# A nanobody against ribosomal protein uS9

Our target is uS9, a protein of the small ribosomal subunit. The site we are looking at spans the face of several strands, nearby loops including the N-terminal tail, and a helical stretch near the C-terminus.

Here is the target: MSEEQKLVISSARRKTARATCYIYAGKGRVFVNNVPIELIPIEMVRLKIMEPLLLAGNDIRSKIDAKIITYGGGIMGQADAARMALARALVKFTGSKELEKIYRAYDRTMLAGDPRQTESEKWMRYSARRWRQKSYR

And here is the starting binder, a nanobody of 118 residues: QVQLVESGGGMVQPGGSLRLSCAASGFNIEHVELSWVRRAPGKGPEWVSTIISIIMYINYADSVKGRFTISRDNAKNTLYLQMNSLKPEDTALYYCAAEDHVREELHWGQGTQVTVSS

A model of the two together, with the target as the first chain:
Amino acid sequence: MSEEQKLVISSARRKTARATCYIYAGKGRVFVNNVPIELIPIEMVRLKIMEPLLLAGNDIRSKIDAKIITYGGGIMGQADAARMALARALVKFTGSKELEKIYRAYDRTMLAGDPRQTESEKWMRYSARRWRQKSYR
Amino acid sequence: QVQLVESGGGMVQPGGSLRLSCAASGFNIEHVELSWVRRAPGKGPEWVSTIISIIMYINYADSVKGRFTISRDNAKNTLYLQMNSLKPEDTALYYCAAEDHVREELHWGQGTQVTVSS
């Protein structure tokens, strides 16, 4: 993959736990809350979040970098949310229908629709609504 | 609490330059998506530029590429927009915005006016 300025942002929730994944062209480096994913100390957490990478294989992983941030809930809920965010980001970034099929076959809850928006489109609609809410506060 | 305060606007002749600042308080700018958005008289909001510090991502609207530069200073918790080669069509109220994707929060400043006229 060429080093274009493509960025995909995907978010996911598991009850009160939340995660956001930023994915871009890179060299296979994946971080969760600034910790390299392979160094996550709790094995069940580490393996759950790594599932999308293991299913995608090294050919895909070696061409991306990802940063995942989690918030709220418990540790396993955060791991679930992070897994979902990473899986969605990988499918969107690669555009791979084959990868999408692999994830759906593995666990149908890993993927949900997450429509893409241009920056202009996002801010035009978002600004109108959020501007009024900001003024209230 | 979360607060964004823009400054640095003013009147300038075509071809001139201005540097806008957006001072943030109540959160660390490193983990959020920071944007400049402008609103020209009689028009809706127009996205200008975005920076996401933790991944070193920067992007610009086509209308400002090559003329505007977004940056930040993490030590001062401040976002900047350097505007060069200003044109009358750049006249607008300029806002900074911070989106925290993981907390699902979006905050706006009050804006700073930029007027480009002869």

Residues are numbered sequentially along each chain, without an antibody numbering scheme. All the structures and effects we discuss come from computation, and none was measured in an experiment.

At the start, the binder's CDR2 and much of CDR3 lie across the strands, while its framework meets the helical stretch around target W123. We compare each variant with the best design so far, and carry its mutations forward only if it ranks higher.

## CDR3 and CDR2, along the strands and tail

We begin in CDR3 with V102M, and predicted affinity decreases. The valine nestles among target R18, A19, I69, T70 and Y71, with a backbone hydrogen bond to T20. Methionine yields no reliable pose, so we can only infer that its longer side chain fits poorly.

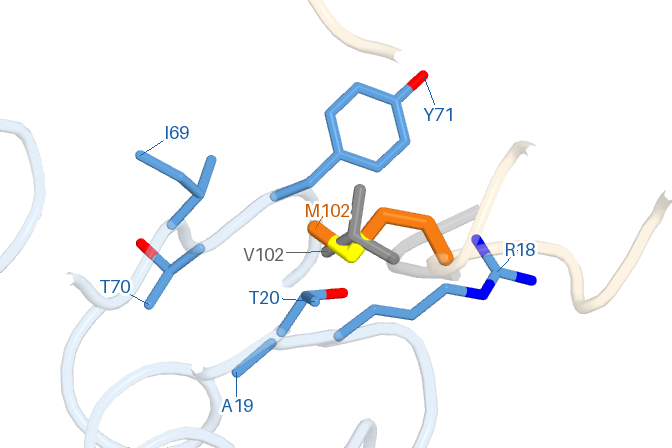
V102M beside target R18, T20, I69 and Y71, with the old side chain in gray, the new one in orange and target residues in blue. Dashes in these pictures mark polar contacts in a single prediction; only those that persist from model to model count as bonds in the text.

With N59R in CDR2, computed binding goes up. The asparagine has no lasting partner, whereas arginine rests against target E3 and hydrogen-bonds to its backbone. Its length and hydrogen-bond donors probably suit this tail. The binder also shifts, and its Y57 gains a hydrogen bond to target E119. We keep R59.

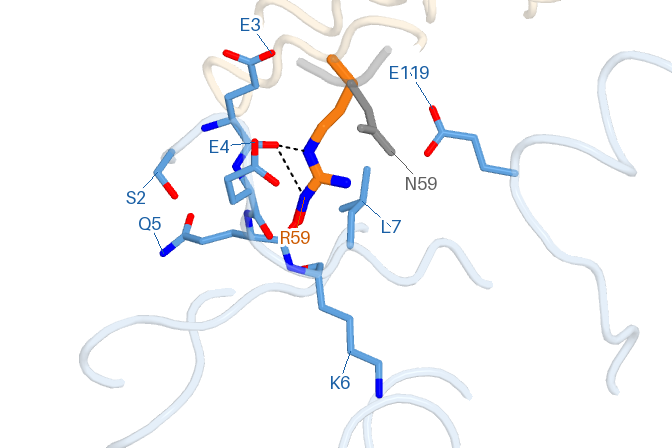
N59R with the target's tail, S2 through L7, and E119.

In the same loop, I54L increases predicted affinity. Both residues touch target Y22 and I69 and make a backbone hydrogen bond to K67, but leucine also lies against K67. Its different branching may fit this surface better. As the binder resettles, it loses the salt bridge from its E33 to target K122, the contact from P45 to target S127, and that new Y57 hydrogen bond. Even so, L54 stays.

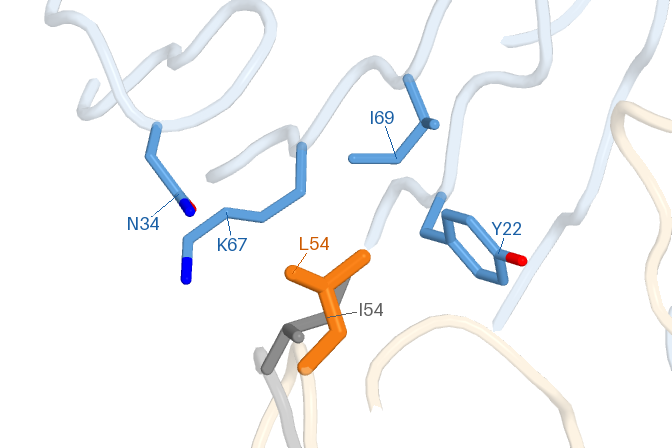
I54L among target Y22, N34, K67 and I69.

Back in CDR3, R103F brings computed binding down. The arginine leans on target Y71 and makes a backbone hydrogen bond to R18. Phenylalanine touches both but lacks that bond. The pose moves too: binder H101 trades its contact with target Y22 for backbone hydrogen bonds to S11 and T20, and binder V102 leaves target A19. The cost may lie in this wider rearrangement.

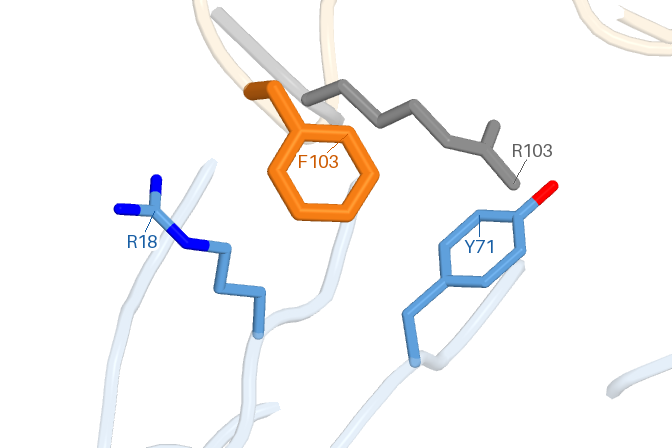
R103F next to target R18 and Y71.

## The strand face around target T20 and Y22

Now take I52F in CDR2: predicted affinity decreases sharply. Isoleucine sits against the ring of target Y22. An aromatic partner might be too bulky there, but the variant gives us no trustworthy structure to check.

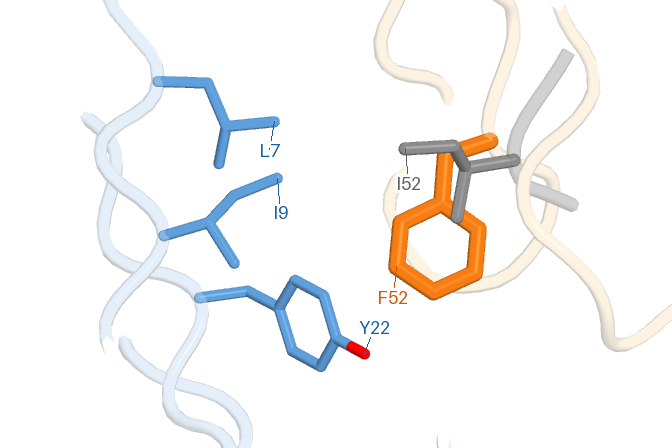
I52F facing target L7, I9 and Y22.

With V102Q, computed binding goes down a long way. No dependable pose emerges. Glutamine is longer and more polar than valine, and burying its amide beside target A19, I69 and Y71 is plausibly costly.

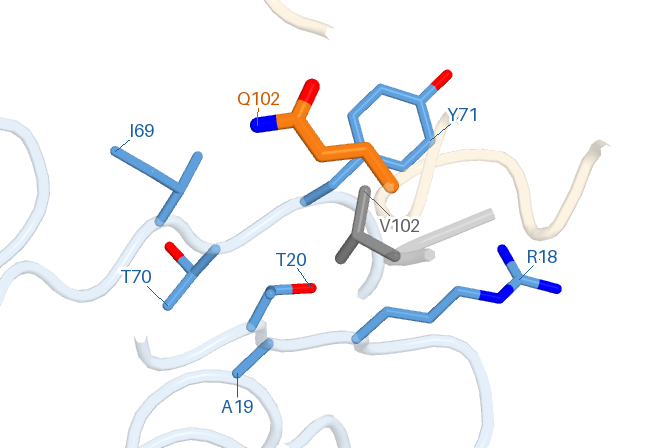
V102Q at target R18 to T20 and I69 to Y71.

Next is I52V, which greatly decreases predicted affinity. Valine is only one carbon smaller, yet the binder can no longer be placed with confidence. Since larger and smaller residues both fare badly, the contact with target Y22 seems to need a close match in shape.

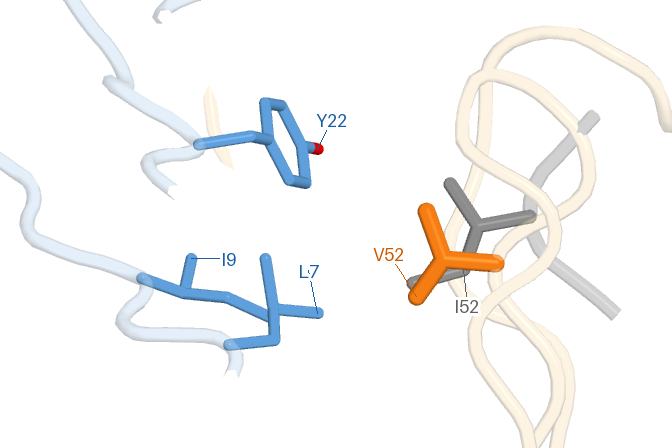
I52V near target L7, I9 and Y22.

## The charged positions and the helical stretch

Moving to CDR1, E33D lowers computed binding. In the best design so far, the glutamate only grazes target I9 and W123. Aspartate touches target Y22 and hydrogen-bonds to it. That looks like a gain, so the contacts do not explain the result.

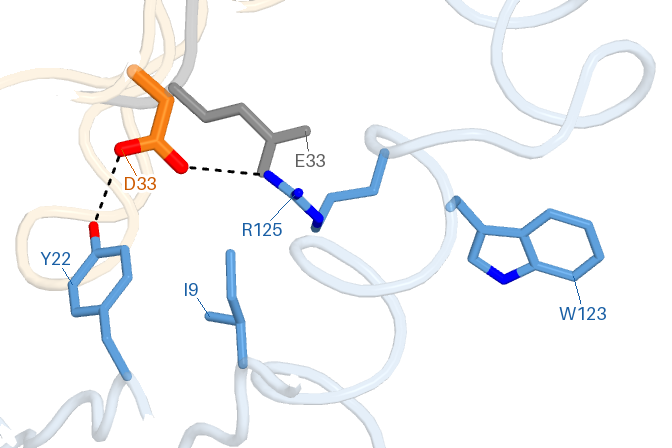
E33D with target I9, Y22, W123 and R125.

The same shortening in CDR3, E104D, leaves predicted affinity about where it was. Glutamate forms a salt bridge with target R13, while aspartate merely brushes R18. That bridge apparently adds little, as is common where water competes for the charges. We stay with E104.

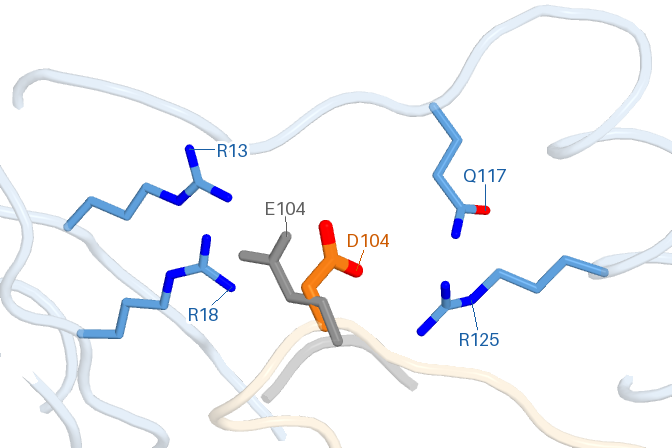
E104D near target R13 and R18.

Now we pair H31Y in CDR1 with E99D in CDR3, and computed binding goes up. Position 31 exchanges a contact with target I69 for a hydrogen bond to N34. The glutamate at 99, which by now only rests on target W123, gives way to an aspartate that forms a salt bridge with K122.

The pose shifts as well. Binder E33 regains its bridge to target K122, though close to the like-charged E119, and binder P45 returns to target S127. Binder K65 loses a bridge to target E3. We cannot divide the credit between the two mutations, and both go forward.

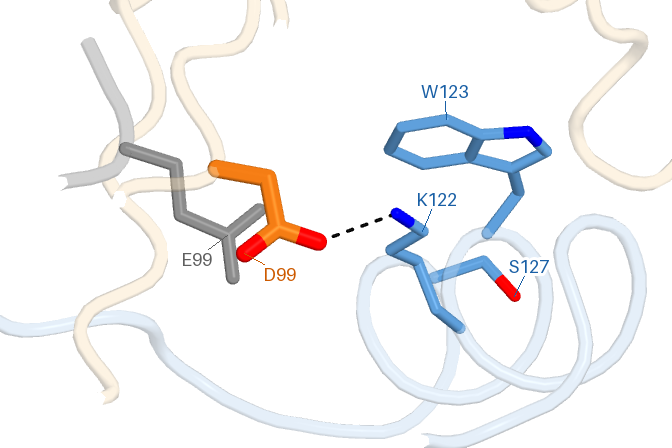
E99D beside target K122, W123 and S127.

Further along CDR3, L106E makes little difference to computed binding. Leucine lies against target K122. Glutamate instead touches and hydrogen-bonds to target Y126 and forms a salt bridge with R130. But the binder moves, its E33 losing target K122 and its V37 losing W123, so gains and losses may cancel. We retain L106.

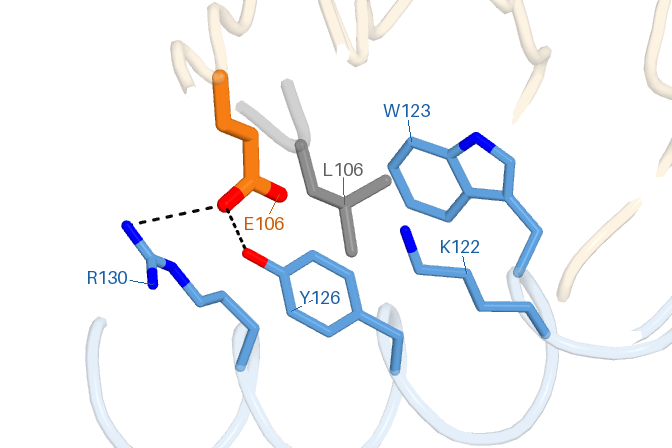
L106E along target K122, W123, Y126 and R130.

## Across the interface, from tail to helix

When we combine M56W in CDR2 with V102W in CDR3, predicted affinity decreases steeply. The methionine hardly reaches target M1, whereas the valine is closely surrounded by strand residues. We have no credible pose for this variant. The earlier mutations at 102 make crowding there a reasonable suspicion, but M56W could contribute.

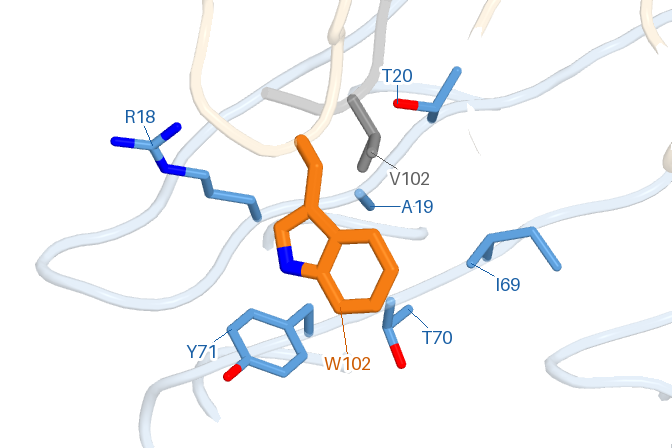
V102W against target R18, T20, I69 and Y71.

Computed binding goes down with D99W. The aspartate's salt bridge to target K122 disappears, and tryptophan finds no stable contact in return. In the shifted pose, binder E33 also loses its bridge to that lysine. This suggests that a short acid suits the position better than a large ring.

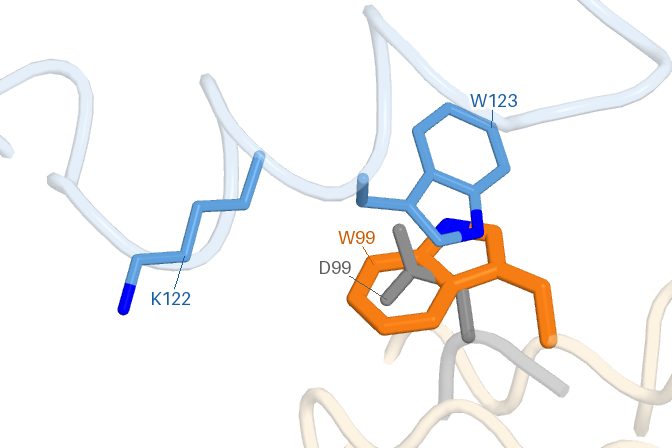
D99W near target K122 and W123.

In CDR2, Y57T produces a large decrease in predicted affinity. Tyrosine lies against target L7, while threonine makes no persistent contact, presumably because it is too short. Binder R59 picks up a salt bridge to target E4 and loses its hydrogen bond to the backbone of S2. The new charge pair apparently cannot make up the loss.

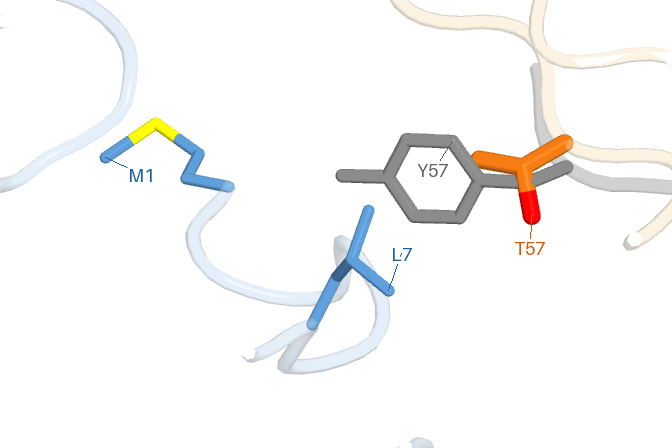
Y57T with target M1 and L7.

Taken together, R59N and V102L send computed binding down. Asparagine still touches target E3, but lacks the hydrogen bonds that arginine now makes to the backbone of S2, E3 and Q5. Leucine preserves most of valine's contacts, including the backbone hydrogen bond to target T20. Elsewhere, binder M56 gains a backbone hydrogen bond with target M1, and binder A97 leaves target W123. A looser hold on the tail would fit what we saw with N59R, though leucine's own effect is not isolated.

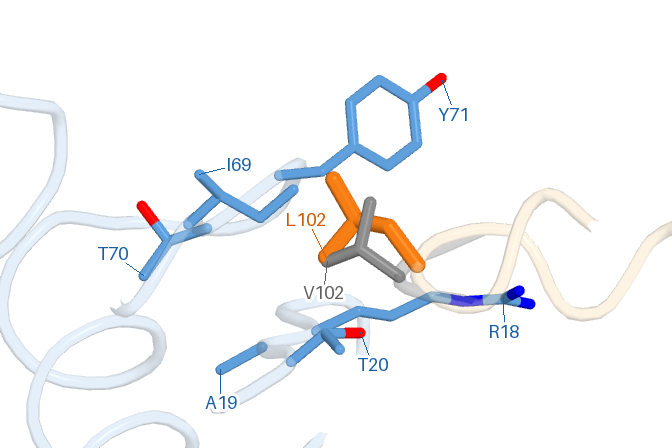
V102L among target R18, A19, T20, I69, T70 and Y71.

## The whole interface

The best design overall carries H31Y, I54L, N59R and E99D. Its computed binding is far above that of the start, although the predicted interface is only moderately confident.

Here is its sequence: QVQLVESGGGMVQPGGSLRLSCAASGFNIEYVELSWVRRAPGKGPEWVSTIISLIMYIRYADSVKGRFTISRDNAKNTLYLQMNSLKPEDTALYYCAADDHVREELHWGQGTQVTVSS

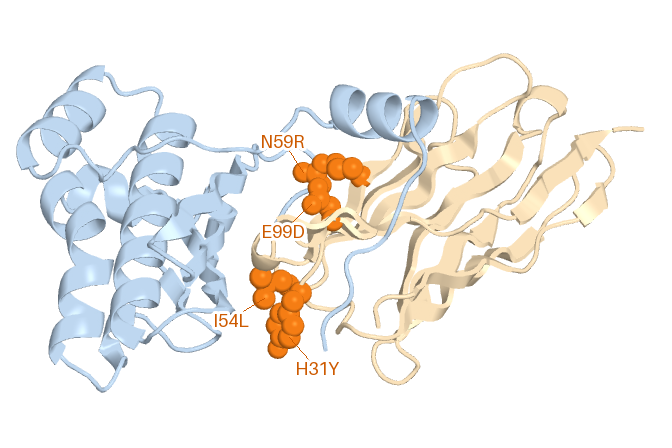
The whole complex, with the target in pale blue, the binder in pale orange and side chains that differ from the start as orange spheres.

So what does this target want? On the strands, the predictions favor closely fitting aliphatic side chains: binder V102 between target T20 and Y71, I52 against target Y22, and L54 across target Y22, K67 and I69. Toward the tail, they favor an aromatic Y57 on target L7 and a long hydrogen-bond donor, R59, reaching the backbone.

At the helical stretch, the preferred model surrounds target W123 with binder V37, W47 and W108, which no variant tests, and pairs target K122 with the acids E33 and D99. D99 is favored in combination with Y31, which hydrogen-bonds to target N34. Binder positions 104 and 106 each tolerate the one replacement tried.

The predictions argue against long, bulky or polar residues at binder position 102, resizing 52, shortening 33 or 57, and aromatic rings at 99 or 103. They also give no automatic reward for an extra hydrogen bond or salt bridge, so judge each one together with what the rest of the interface gives up.